Sequence variants of a minibinder against a DUF1885 domain-containing protein

The target is a DUF1885 domain-containing protein from Geobacillus.

Target sequence: MNTCLKLPAGKTVTIEEVKQLLERYRTALGKTGEQLGWAYGQAAFPYAVGEHEAALYLQGDGRLYKGIVISVRTTEEATFIDVALPPGATHGDKGKANEFSKWLGKALGGELHLFSGRTMVFGSA

Starting binder: MTAIELTREIIKHLTKAQALINELVQREGLRKDREANAVGKSIVTGMFNAVQLLEELEAEARQ

Co-folded model of the target and the binder:
Amino acid sequence: MNTCLKLPAGKTVTIEEVKQLLERYRTALGKTGEQLGWAYGQAAFPYAVGEHEAALYLQGDGRLYKGIVISVRTTEEATFIDVALPPGATHGDKGKANEFSKWLGKALGGELHLFSGRTMVFGSA
Amino acid sequence: MTAIELTREIIKHLTKAQALINELVQREGLRKDREANAVGKSIVTGMFNAVQLLEELEAEARQ
């Protein structure tokens, strides 16, 4: 089970750029959490980020959040970002995968296929 | 090849397999196909477990 963001024609991304975009998400919501005076920032991005063989592994604490795998694939047609849930993924993981997918879509543009099968379109640039 | 090197090779091949199954699913319209979804789930399971194994091996090597 995964979301899939198809980037606009001719647009590419590296896994390192995806990692940087997720760090921007973490920083943006971390500042909000500090302003609210509790561990809101931890709840906003409850994963440790690792990179292994050109995929990102977001590893949770094993209770409310298990994990997410994010990878980039390039075909003759387009570049895609896949956000996948491992076995035992929680409702929290699915929620965060949706949030990260939409964040990446807002940053990169393209057509996002959600877990539900629905599609969201982000700017053509 | 060391245990760490073998584990990294396993992860590398699983990442390639994930790209292939995701491309197959998308190209052939198999997002709701039971068997294709089972293959994708198995690959992601392997990826996560192999990364956990790699981290264990790396931690042991640092002791």
């Amino acid at each position: 089970m995964n979301t899939c963001l198809k980037l606009p024609a001719g647009k590419t991304v590296t896994i390192e750029e995806v990692k940087q975009l997720l760090e921007r998400y973490r920083t943006a919501l971390g500042k909000t959490g500090e302003q609210l005076g509790w561990a809101y920032g931890q709840a906003a991005f409850p994963y440790a980020v690792g990179e292994h063989e050109a995929a990102l592994y977001l590893q949770g604490d094993g209770r409310l959040y298990k994990g997410i795998v994010i990878s980039v694939r390039t075909t003759e047609e387009a570049t895609f970002i896949d956000v996948a849930l491992p076995p035992g993924a929680t409702h929290g993981d699915k929620g965060k995968a949706n949030e990260f997918s939409k964040w990446l879509g807002k940053a990169l543009g393209g057509e996002l296929h959600l877990f539900s099968g629905r599609t969201m379109v982000f700017g053509s640039a | 090849m060391t245990a760490i090197e073998l584990t990294r090779e396993i992860i590398k091949h699983l990442t390639k397999a994930q790209a292939l199954i995701n491309e197959l699913v998308q190209r052939e319209g198999l997002r709701k196909d039971r068997e294709a979804n089972a293959v994708g789930k198995s690959i992601v399971t392997g990826m996560f477990n192999a990364v956990q194994l790699l981290e264990e091996l790396e931690a042991e090597a640092r002791q």

All structures and binding effects described here are predictions from modelled interfaces, not measurements.

1. The first candidate carries E55Q, in helix 2 of the binder, where the glutamate hydrogen-bonds to target Q59. Adding this change should make binding tighter, and the candidate becomes the incumbent, the best design so far. Q55 keeps the hydrogen bond, while binder R31 gains contact with target H113 and binder F48 loses contact with target Y57 and V69. A neutral amide may suit Q59 because it can both donate and accept hydrogen bonds and is easier to desolvate than a carboxylate.

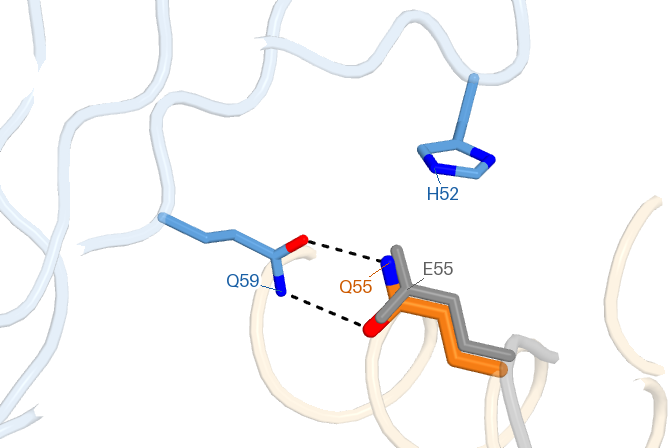
E55Q beside target H52 and Q59, with the old side chain in gray, the new one in orange and target residues in blue. In every panel, a dashed line is a polar contact in that particular model; the discussion ignores those that don't recur across predictions.

2. I11D replaces a helix 1 isoleucine that rests against target H52 and E53. When introduced into the incumbent, it is predicted to impair binding severely, and it is dropped. The binder can no longer be placed reliably on the target. Aspartate probably removes useful nonpolar packing, and its charge may also repel E53.

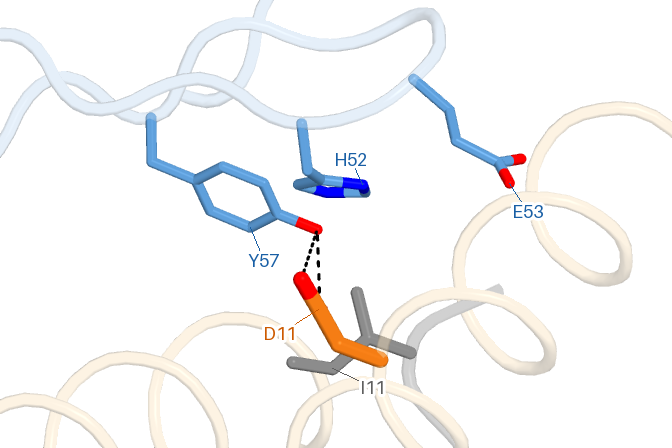
I11D with target H52, E53 and Y57.

3. G40N adds a side chain in helix 2, where glycine has no consistent contact with the target. Computed against the incumbent, the outcome is essentially flat for binding, so G40 stays. N40 forms a hydrogen bond to target N2, which may do little more than replace bonds that both groups would otherwise make with water.

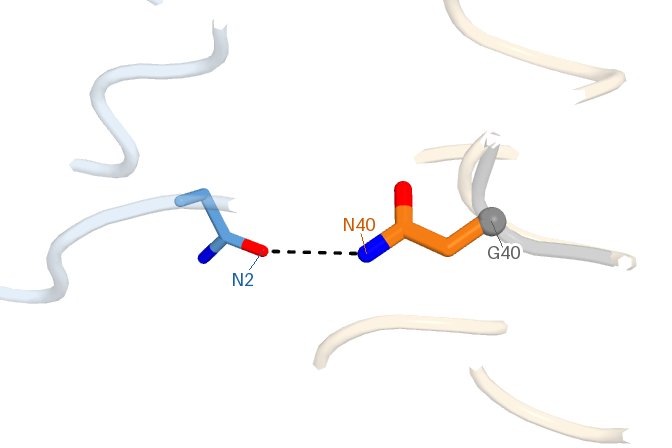
G40N with target N2.

4. N22W alters a helix 1 asparagine that lies against target R73 and D82 and hydrogen-bonds to the latter. The change is expected to hurt binding and is not kept. W22 still touches both residues and also reaches target N2, but the hydrogen bond disappears, as does the contact of binder R31 with target H113. The larger surface apparently cannot make up for the lost polar interaction.

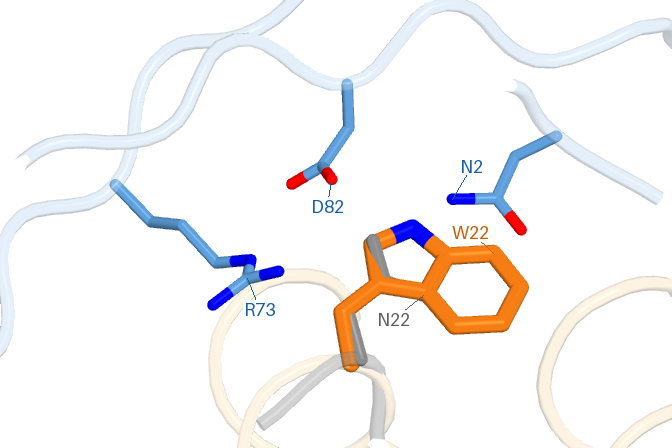
N22W with target N2, R73 and D82.

5. N22A trims the same asparagine, the neighbor of target R73 and D82, to a methyl side chain. As a variant of the incumbent, it is a weaker predicted binder and is set aside. A22 touches only R73, and contacts shift around binder R31, V44 and F48. Since both a larger and a smaller residue fall short, the bond to D82 seems more important than size.

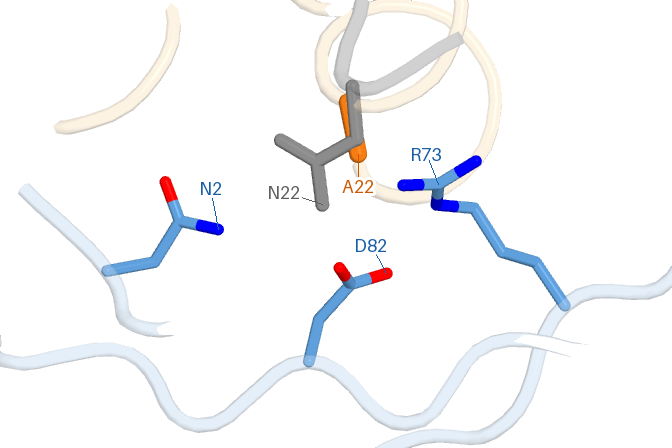
N22A with target N2, R73 and D82.

6. N22E puts a longer, acidic side chain in place of the amide that bonds to target D82. In the model this variant binds the target far worse, and N22 is retained. No dependable binding geometry emerges. Ionized glutamate cannot donate a hydrogen bond and would bring negative charge close to D82, a penalty that target R73 apparently does not offset.

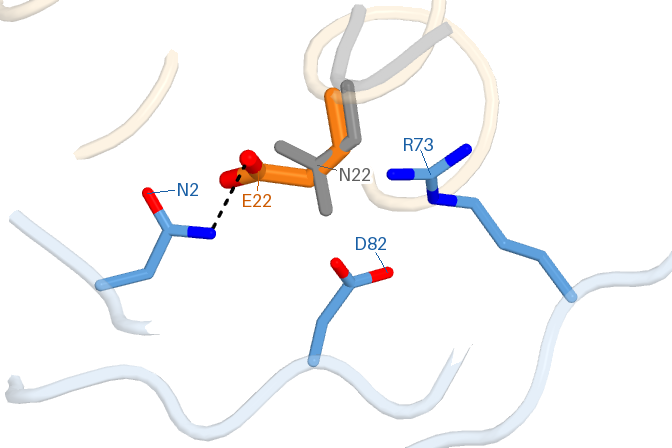
N22E with target N2, R73 and D82.

7. R31L changes the binder's loop arginine, which leans on target H113 in the incumbent. Adding it should make binding weaker, so the incumbent stands. L31 has no persistent target partner, binder V44 loses target A84, and the contacts of binder F48 rearrange. Leucine may be too short to reach H113 from the loop.

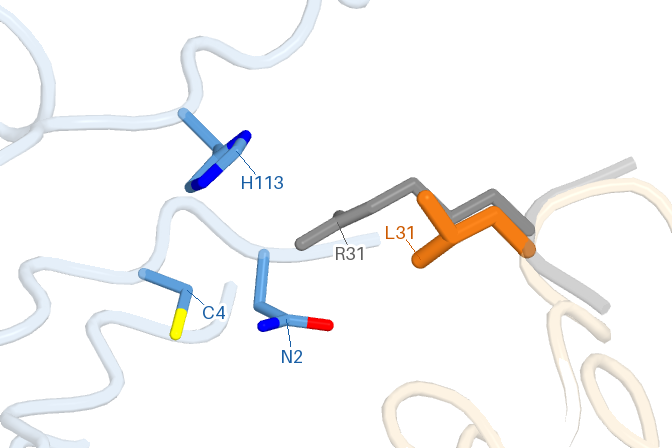
R31L with target N2, C4 and H113.

8. R31D reverses the charge of that same residue next to target H113. Introduced into the incumbent, it impairs predicted binding and is not carried forward. D31 likewise fails to engage the target steadily. The similar results for a nonpolar and an acidic replacement suggest that the cost lies in losing arginine's reach or its guanidinium group.

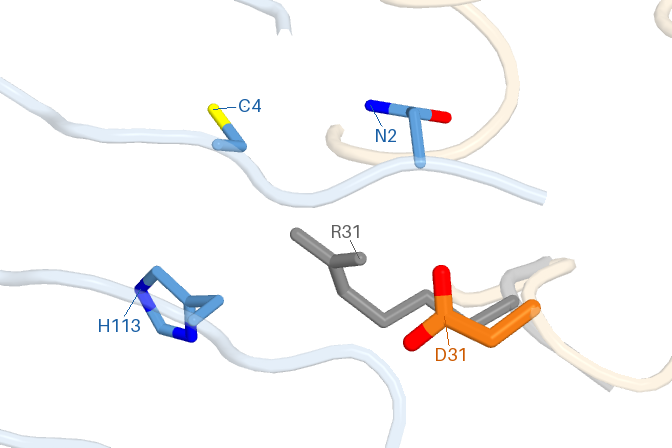
R31D with target N2, C4 and H113.

9. R8K exchanges basic residues in helix 1, where the arginine only grazes target E53. The computed outcome is about level with the incumbent, which keeps R8. K8 makes equally marginal contact with E53, and shifts around binder V44 and F48 bring no clear net effect. This peripheral site appears to accept either cation.

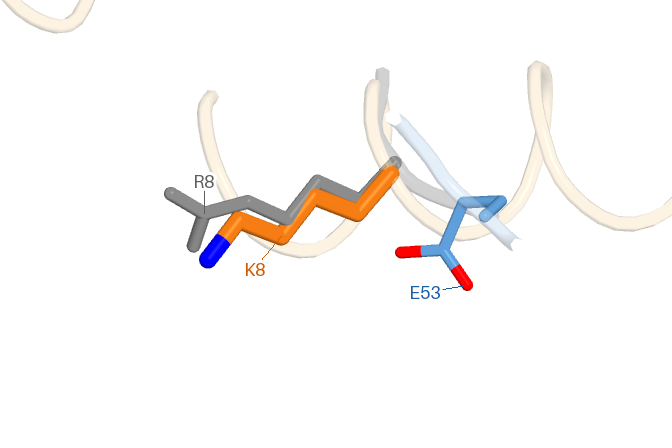
R8K with target E53.

10. M47D replaces a helix 2 methionine that sits against the target strand residue Y57. The change is predicted to hurt binding greatly and is rejected. Modelling yields no trustworthy arrangement of the complex. A flexible, nonpolar methionine fits well against an aromatic ring, whereas aspartate would probably leave a gap and bury an unpaired charge.

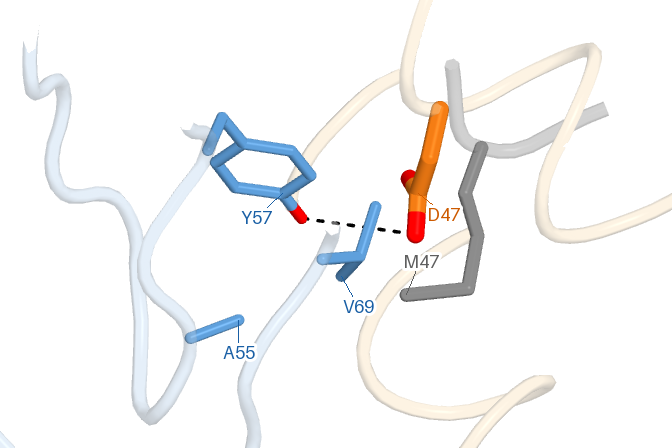
M47D with target A55, Y57 and V69.

11. I11K places a positive charge where isoleucine meets target H52 and E53. As a variant of the incumbent, it is expected to be a much weaker binder, and I11 stays. Although lysine could in principle pair with E53, the binder's placement becomes uncertain. With charges of both signs disfavored, this site most likely depends on nonpolar packing.

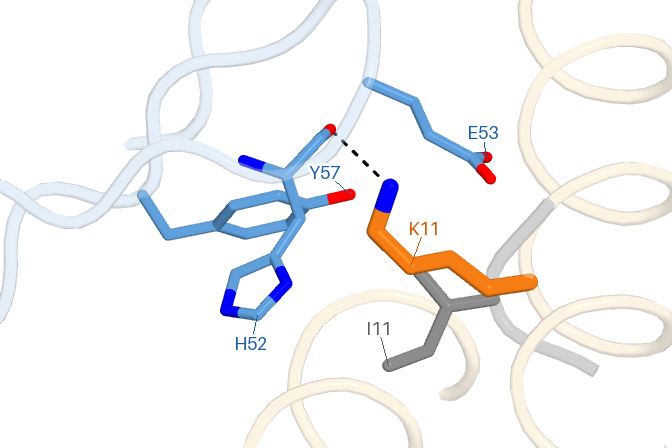
I11K with target H52, E53 and Y57.

12. V51H alters a helix 2 valine nestled against target H52 and Y57. The variant is modelled to bind the target worse and is discarded. H51 keeps the contact with Y57 but loses H52. The bulkier, more polar imidazole presumably fits between the two target rings less well than a compact valine.

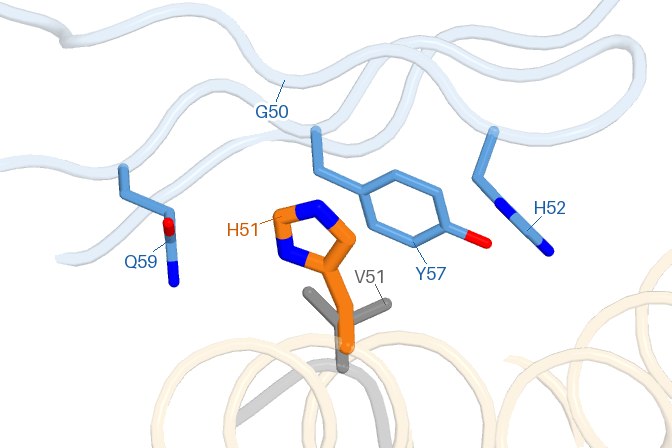
V51H with target G50, H52, Y57 and Q59.

13. Q18E converts a helix 1 glutamine, hydrogen-bonded to target S71, into an acid. Adding this change should weaken binding, and it is not adopted. The binder takes a different pose, in which E18 forms a salt bridge with target K96 but also lies near the like charge of target E99. The rearrangement suggests that the original site accommodates a carboxylate poorly, perhaps because target D82 is nearby.

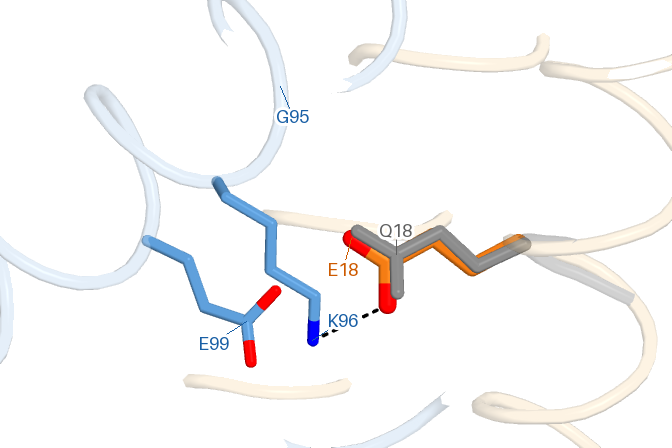
Q18E with target G95, K96 and E99, showing the old binder superimposed on the new pose.

14. Q18F substitutes an aromatic ring for the same glutamine, the partner of target S71. When introduced, it improves predicted binding, and this candidate, which also carries E55Q, becomes the incumbent. F18 gives up the hydrogen bond and lies across target S71, D82 and A84. Hydrogen bonds appear from binder T15 to the target E53 backbone and from binder N22 to target N2. Binder F48 trades target Q59 for Y57, while binder R31 and V44 lose target H113 and A84, respectively. Covering the strand surface with an uncharged ring plausibly drives the gain, though these other shifts may contribute.

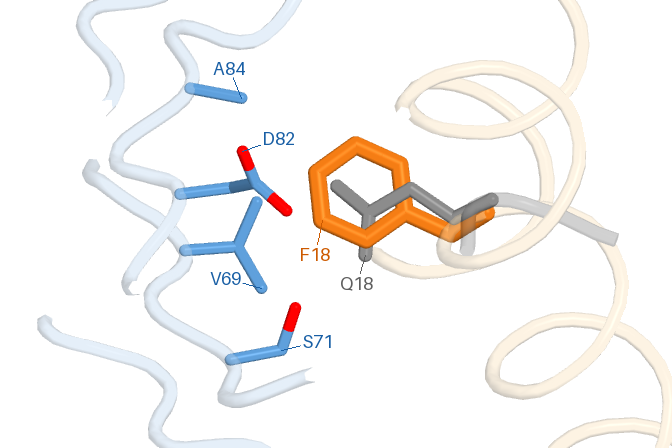
Q18F with target V69, S71, D82 and A84.

15. K41R changes a helix 2 lysine that just brushes target P87. Computed against the incumbent, the outcome is roughly neutral for binding, so K41 remains. R41 makes no lasting target contact, which suggests that neither side chain contributes much to the interface.

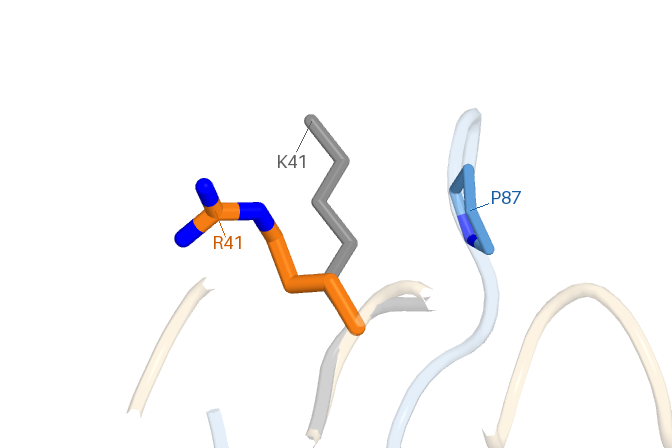
K41R with target P87.

16. F48W enlarges a helix 2 aromatic residue that contacts target Y57, G67, I68, V69 and P86. The change is predicted to help binding and is kept. W48 retains these partners except I68 and extends to target Q59, K66 and P87. Binder V44 regains target A84, while binder T15 loses its bond to target E53 and binder F18 loses target S71 and D82. The broader indole probably fills the space between the target's strands and its P86–P87 loop more completely.

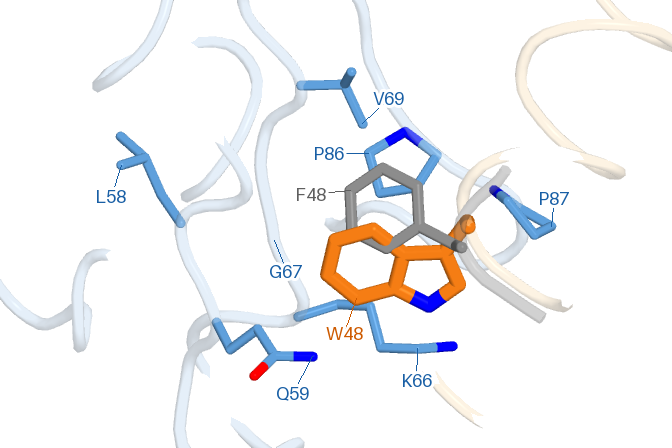
F48W with target L58, Q59, K66, G67, V69, P86 and P87.

The best design overall combines E55Q, Q18F and F48W. It is predicted to bind far better than the starting binder, and its interface is modelled with confidence.

Final binder: MTAIELTREIIKHLTKAFALINELVQREGLRKDREANAVGKSIVTGMWNAVQLLQELEAEARQ

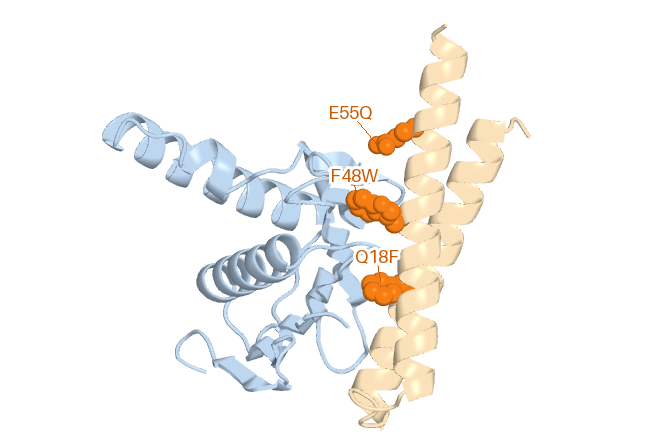
The final complex, with the target in pale blue, the binder in pale orange and side chains that differ from the start as orange spheres.

Against this target, the predictions favor a largely nonpolar binder face with neutral amides at specific polar sites. In helix 2, they prefer tryptophan at position 48, spanning the target's strands and proline loop, with nonpolar M47 against target Y57 and compact V51 against target H52 and Y57. In helix 1, they prefer isoleucine at position 11, against target H52 and E53, and phenylalanine at position 18, over target A84. The favored polar residues are asparagine at position 22 for target D82, glutamine at position 55 for target Q59, and a long arginine at loop position 31 near target H113.

The predictions argue most strongly against either charge at binder position 11 and acids at positions 22 and 47. They also disfavor an acid at 18, histidine at 51, a shorter side chain at 31, and replacements at 22 that forfeit the bond to target D82. The changes tried at binder positions 8, 40 and 41 make little predicted difference, even when one adds a hydrogen bond.